The target is large ribosomal subunit protein eL30.

Target sequence: MVAAKKTKKSLESINSRLQLVMKSGKYVLGYKQSQKMIRQGKAKLVILANNCPALRKSEIEYYAMLSKTGVHHYSGNNIELGTACGKYYRVCTLAIIDPGDSDIIRSMPDQQQGEK

Starting minibinder sequence: SPDAAELDKGAKKFARIFLKGGHKALMEYLKSMSKKDGKKYIRLLEKNPDHFIRILRETHKEMEEAKRNQ

Co-folded model of the target and the binder:
């Protein structure tokens, strides 16, 4: 049986899109700044590391639901997400305000939920 | 506030449902109520996000304590 797992190429693709946001877009890093941008309606997508504390995830998801902000659960941990952002520190949560040249928002199909 | 007090009547159950199953689970639960009550609580949750977040935090703490006391 061939395992139908998420390919390395799929994960690398989101990391490349995220790096382009870091170069050409607008974003904030960290739980507090991300929550602020979501509540103000400025965030278009929020990304959560797989080891973000469960309560923190729930709080971000709740504010995102109210603001109709997309949520992506990153498959890597906060070290891997930090590296994908081009940082030498852990990133648990980030919010994208302007994707710039990146297609990261268009590349997020209905995997969070079916929406129109 | 009066809205916060009204929300408190069911809020720990809403919080448990949200912590376990997210937005979808909570909305399904609210839809299973009478149409009047479901609409009321949806409005209260939308108008009182900071209050509900406080209840989420309290409820999470209780659930974590219950796990440790098993």
């Amino acid at each position: 049986m061939v395992a139908a797992k998420k390919t390395k190429k799929s994960l690398e693709s989101i990391n490349s899109r995220l790096q382009l946001v870091m170069k050409s877009g607008k974003y904030v890093l960290g739980y507090k700044q991300s929550q602020k941008m979501i509540r103000q309606g400025k965030a278009k997508l929020v990304i959560l590391a797989n080891n973000c504390p469960a309560l923190r995830k729930s709080e971000i998801e709740y504010y995102a639901m109210l603001s109709k902000t997309g949520v992506h659960h990153y498959s890597g941990n906060n070290i891997e997400l930090g590296t994908a952002c081009g940082k030498y520190y852990r990133v648990c949560t980030l919010a994208i305000i302007d994707p710039g040249d990146s297609d990261i928002i268009r590349s997020m199909p209905d995997q969070q939920q079916g929406e129109k | 506030s009066p809205d916060a007090a009204e929300l408190d009547k069911g809020a720990k159950k809403f919080a448990r449902i949200f912590l376990k199953g997210g937005h979808k689970a909570l909305m399904e639960y609210l839809k299973s109520m009478s149409k009047k009550d479901g609409k009321k609580y949806i409005r209260l949750l939308e108008k009182n996000p900071d209050h509900f977040i406080r209840i989420l935090r309290e409820t999470h703490k209780e659930m974590e304590e219950a796990k440790r006391n098993q």

All structures and binding outcomes here are computed predictions, not measurements.

Problem: The first design changes E to K at position 46, in the binder's third helix, where the glutamate rests against target L66. How does it compare with the start?

Solution: It is favored by the calculation and becomes the incumbent, the best design so far and the basis for further edits. The lysine still meets target L66, and binder L45 gains packing against target Y62. Both side chains offer a hydrocarbon stem, so the benefit may come from the reversed charge or a local adjustment.

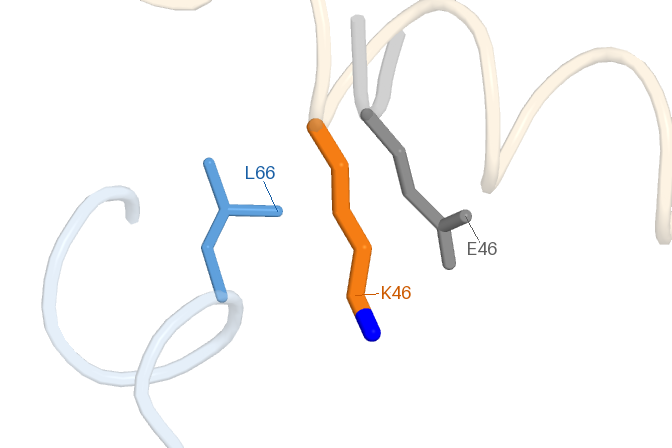
E to K at position 46 beside target L66, with the old side chain gray, the new one orange and target residues blue. In every panel, a dashed line is a polar contact in that particular model; the description keeps to bonds found in a majority of the models.

Problem: Two edits in the fourth helix come together, D to N at position 50 and L to A at position 56. The aspartate forms a salt bridge with target R39 and a hydrogen bond to target Y63, while the leucine grazes target L55 and Y62. What happens?

Solution: The modelled interaction gets much weaker, and the incumbent stays. The binder cannot be placed reliably on the target. Losing the charge, the hydrophobic bulk or both could be responsible.

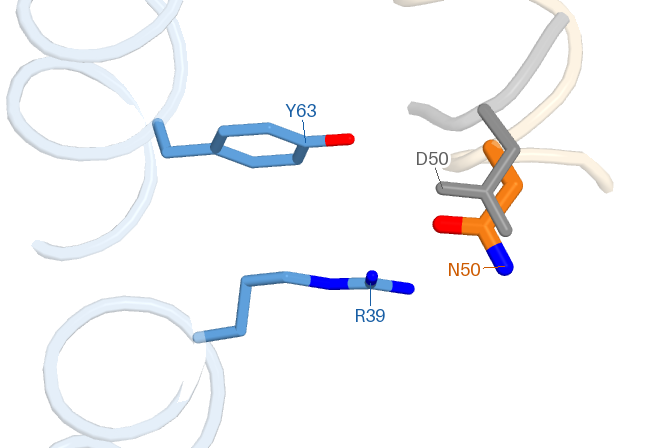
D to N at position 50, overlaid on the earlier design's pose, with target R39 and Y63.

Problem: Binder H60, in the fourth helix, lies against target L55. What follows from H to L at position 60?

Solution: The edit is predicted to weaken binding and is dropped. No dependable arrangement of the complex emerges. Although leucine seems a natural partner for another leucine, histidine's flat ring or polarity may suit this spot better.

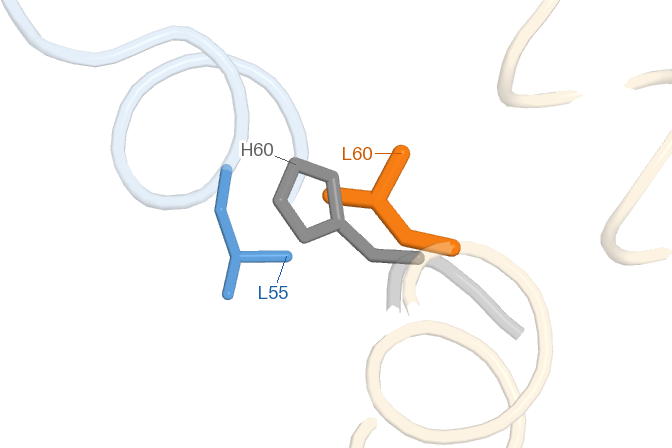
H to L at position 60, with target L55.

Problem: In the same helix, binder I53 nestles against target E59, Y62 and Y63. How does I to E at position 53 fare?

Solution: It is strongly disfavored by the calculation, so isoleucine stays. The new contacts are uncertain, but the edit probably removes hydrophobic packing against the tyrosines while bringing a negative charge close to target E59.

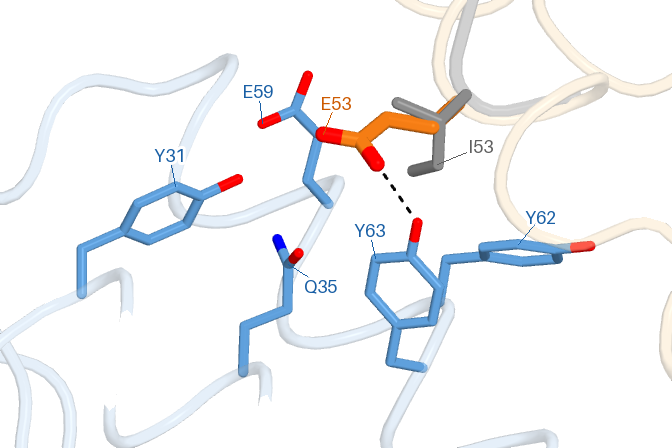
I to E at position 53, with target Y31, Q35, E59, Y62 and Y63.

Problem: This design pairs I to R at position 53 with H to L at position 60. The isoleucine touches target E59, Y62 and Y63, and the histidine touches target L55. What is the result?

Solution: Predicted binding falls sharply, and neither edit is kept. The binder's placement is unresolved. Since the position 60 edit costs less on its own, arginine appears to add to the harm, suggesting that position 53 needs a nonpolar side chain rather than either charge.

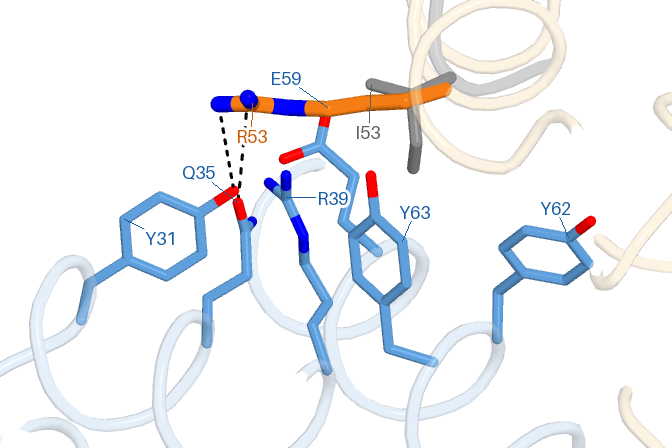
I to R at position 53, with target Y31, Q35, R39, E59, Y62 and Y63.

Problem: Binder F18, in the first helix, presses against target S58, E61 and Y62. What does F to L at position 18 do?

Solution: The modelled interaction gets much stronger, making this design the incumbent. Leucine keeps the contacts with target S58 and Y62 but leaves E61. Binder H23 now hydrogen bonds to target E61, including through backbone, and reaches target V71, while binder D50 loses its hydrogen bond to target Y63. A smaller hydrophobic side chain may let this region settle more comfortably against the target helix.

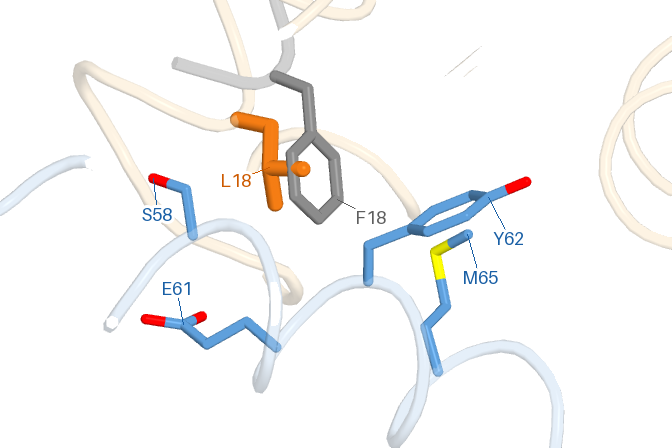
F to L at position 18, with target S58, E61, Y62 and M65.

Problem: Binder L45, in the third helix, meets target Y62 through packing and a backbone hydrogen bond. What is the effect of L to E at position 45?

Solution: The edit is predicted to weaken binding greatly and is discarded. There is no trustworthy bound structure to inspect, but a carboxylate is probably costly to bury where leucine covers the tyrosine ring.

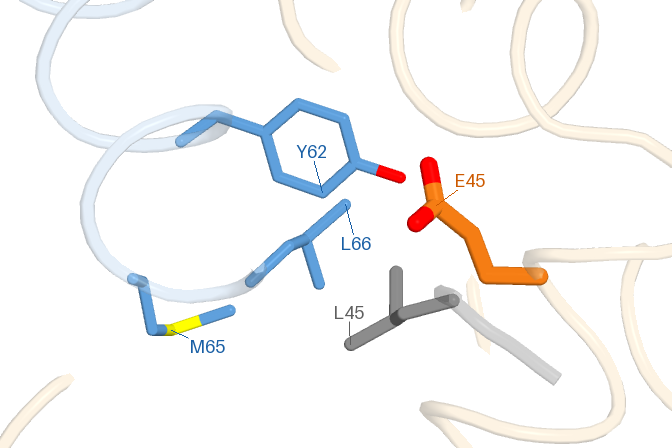
L to E at position 45, overlaid on the earlier design's pose, with target Y62, M65 and L66.

Problem: Binder P49 begins the fourth helix and, in the incumbent, sits against target Y62. How does P to W at position 49 compare?

Solution: It is disfavored by the calculation, and proline remains. Tryptophan spreads across target R39, Y62 and Y63, and binder L45 gains contact with target L66, but binder H23 loses a hydrogen bond to target E61. The large ring may shift the binder, or proline may be useful for starting the helix.

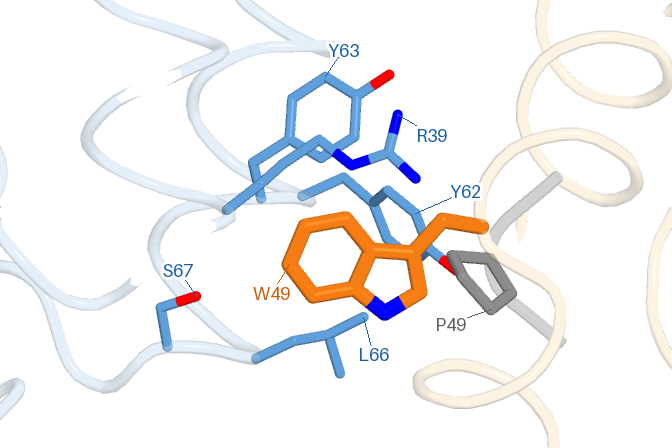
P to W at position 49, with target R39, Y62, Y63, L66 and S67.

Problem: The next edit is L to V at position 45, where leucine lies on target Y62 and makes a backbone hydrogen bond to it. What is predicted?

Solution: The modelled interaction gets far weaker, so the incumbent stands. Valine retains both contacts, yet binder H23 loses target V71 and a hydrogen bond to target E61, and binder M27 parts from target M65. Valine branches close to the backbone and suits helices less well, which may disturb how the binder sits.

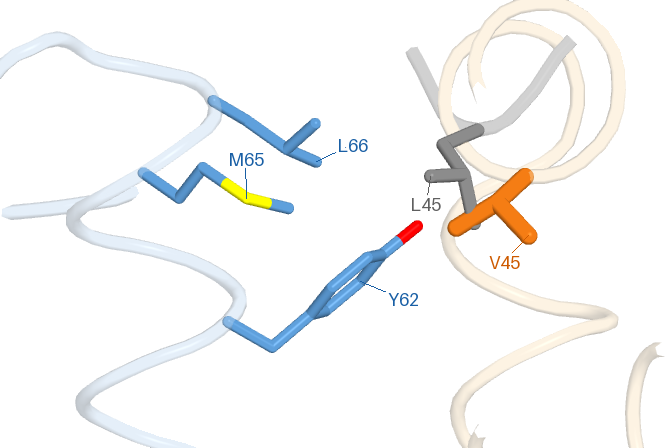
L to V at position 45, with target Y62, M65 and L66.

Problem: Binder N48, in the loop before the fourth helix, only brushes target Y62. What comes of N to S at position 48?

Solution: Predicted binding is essentially unchanged, and the edit is not carried forward. Serine has the same marginal contact, so neither side chain seems to contribute much.

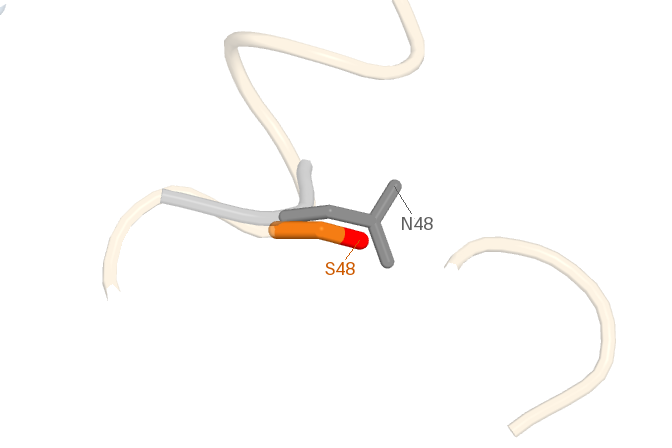
N to S at position 48, with no target residue close enough to be drawn.

Problem: This design combines H to A at position 23, in the second helix, with N to E at position 48. The histidine hydrogen bonds to target E61 and leans on target M65 and V71, while the asparagine skims target Y62. How does the pair fare?

Solution: Together the edits are predicted to strengthen binding, and both enter the incumbent. Alanine fits against target E61 and M65, without the hydrogen bonds or the V71 contact, and glutamate hardly reaches target Y62. A close fit by alanine or the added loop charge could help, but neither edit is tested alone.

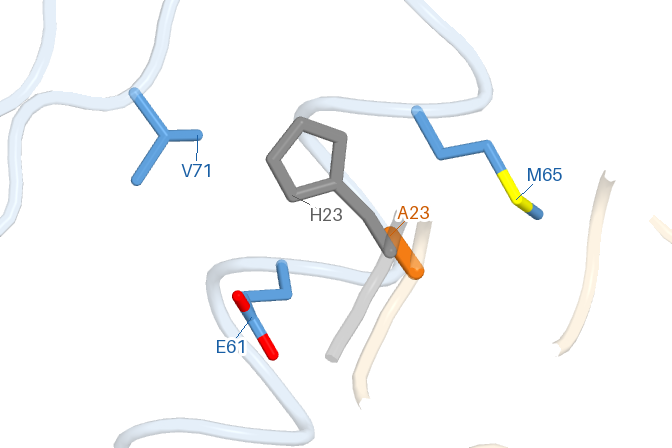
H to A at position 23, with target E61, M65 and V71.

Problem: Binder D50 makes a salt bridge with target R39. What happens with D to Q at position 50?

Solution: The calculation has no clear preference, so the incumbent keeps aspartate. Glutamine makes only glancing contact with target R39, and binder L18 loses its packing against target Y62. The salt bridge appears dispensable here, perhaps because water competes for the charged groups.

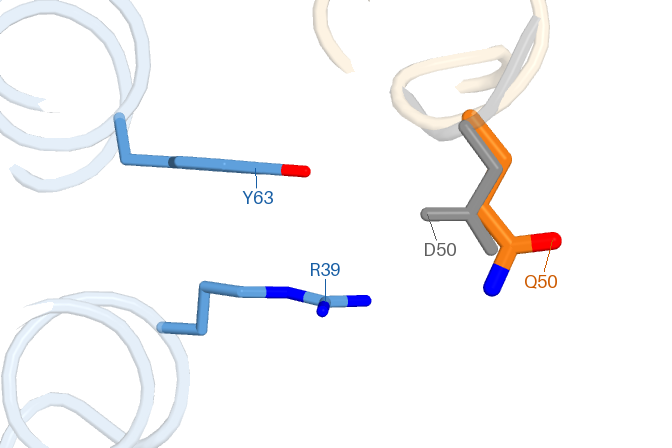
D to Q at position 50, with target R39 and Y63.

Problem: Here G to Y at position 22 accompanies D to I at position 50. The glycine, in the loop after the first helix, lightly touches target E61, and the aspartate pairs with target R39. What is the outcome?

Solution: The design is heavily disfavored by the calculation and is set aside. Tyrosine finds no consistent partner on the target, and isoleucine just grazes target Y63. Binder L18 gains a backbone hydrogen bond to target S58, while binder A23 loses target M65. The loop may need glycine's flexibility, or position 50 may prefer a polar residue; the two effects cannot be separated.

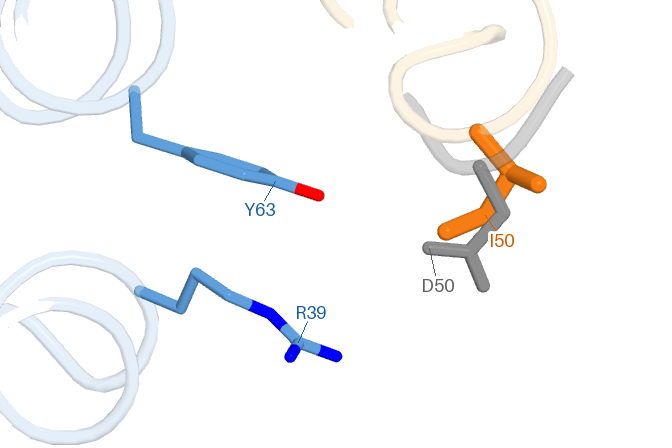
D to I at position 50, with target R39 and Y63.

Problem: Binder L18 contacts target S58 and Y62, and binder A23 contacts target E61 and M65. What do L to Q at position 18 and A to K at position 23 do together?

Solution: They are predicted to weaken binding severely, and the incumbent is retained. No reliable docking is found. Glutamine may give up hydrophobic packing and lysine may crowd a close approach, though either could account for most of the loss.

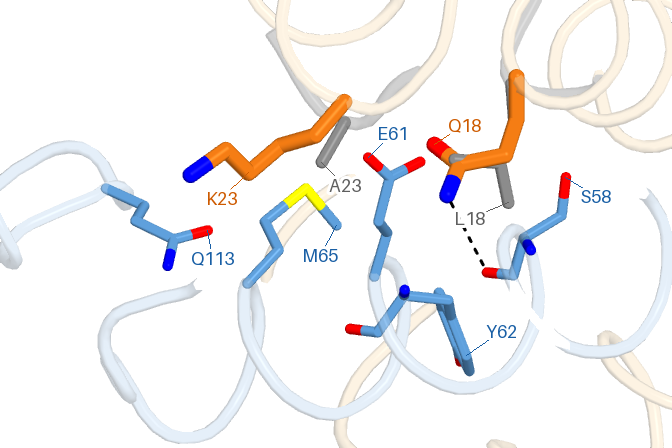
L to Q at position 18 and A to K at position 23, with target S58, E61, Y62, M65 and Q113.

Problem: In the incumbent, binder L56 in the fourth helix is seated against target L55, S58 and E59. How does L to F at position 56 turn out?

Solution: The modelled interaction gets much weaker, and leucine stays. Phenylalanine touches the same residues, but binder L18 loses target S58, binder R57 loses target L55, and binder P49 moves from target Y62 to Y63. The larger ring probably acts as a wedge, displacing its neighbours.

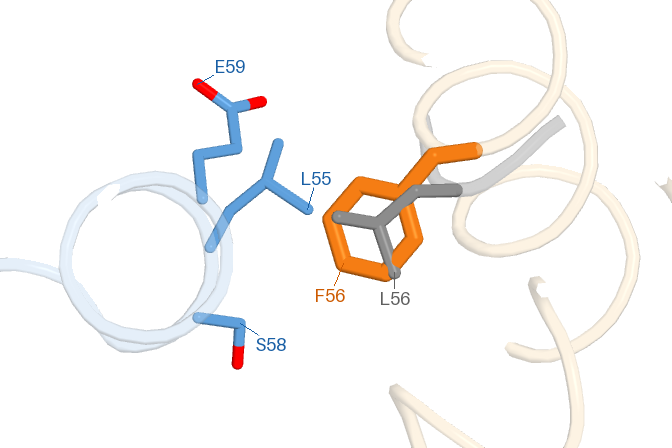
L to F at position 56, with target L55, S58 and E59.

Problem: Binder L45 still covers target Y62 and shares a backbone hydrogen bond with it. What about L to A at position 45?

Solution: The calculation disfavors the edit, and it is not kept. Alanine scarcely reaches target Y62 and L66, and the backbone hydrogen bond disappears. Binder A23 loses target M65 and binder P49 loses target Y62, although binder D50 regains its hydrogen bond to target Y63. Alanine probably lacks the necessary reach, while avoiding glutamate's charge and valine's awkward branching.

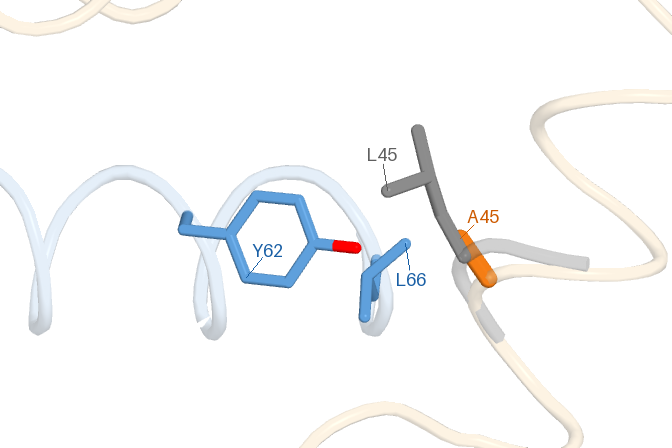
L to A at position 45, with target Y62 and L66.

The best design overall carries F to L at position 18, H to A at position 23, E to K at position 46 and N to E at position 48. The calculation strongly favors it over the start, and its interface is predicted with confidence.

Final sequence: SPDAAELDKGAKKFARILLKGGAKALMEYLKSMSKKDGKKYIRLLKKEPDHFIRILRETHKEMEEAKRNQ

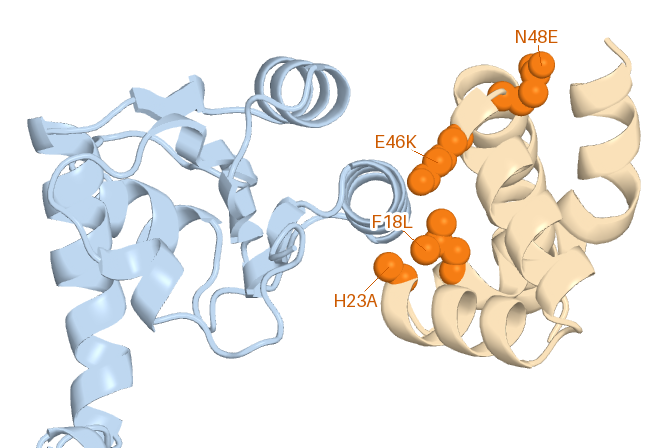
The final complex, with the target pale blue, the binder pale orange and side chains that differ from the start shown as orange spheres.

The predictions favor a binder that lays closely fitted, mostly nonpolar side chains along the target's helical surface from L55 to L66. Target Y62 is the centre, surrounded by binder L18, L45, P49, F52 and I53. Among the residues tried, leucine is preferred at binder positions 18, 45 and 56, isoleucine at 53 and proline at 49.

On one side, binder A23, L26 and M27 cover target M65, and binder K46, preferred to glutamate, meets target L66. Alanine at position 23 is favored in company with glutamate at 48. On the other side, binder H60, preferred to leucine, rests on target L55, and binder R57 forms a salt bridge with target E59 whose value is untested. Binder position 50 accepts glutamine in place of aspartate, and loop position 48 tolerates different polar residues.

The predictions argue against charge at binder positions 45 and 53, shorter side chains at 45, and large aromatic rings at 18, 49 and 56. For this target, they reward a side chain of the fitting size and shape more consistently than added bulk or any particular polar bond.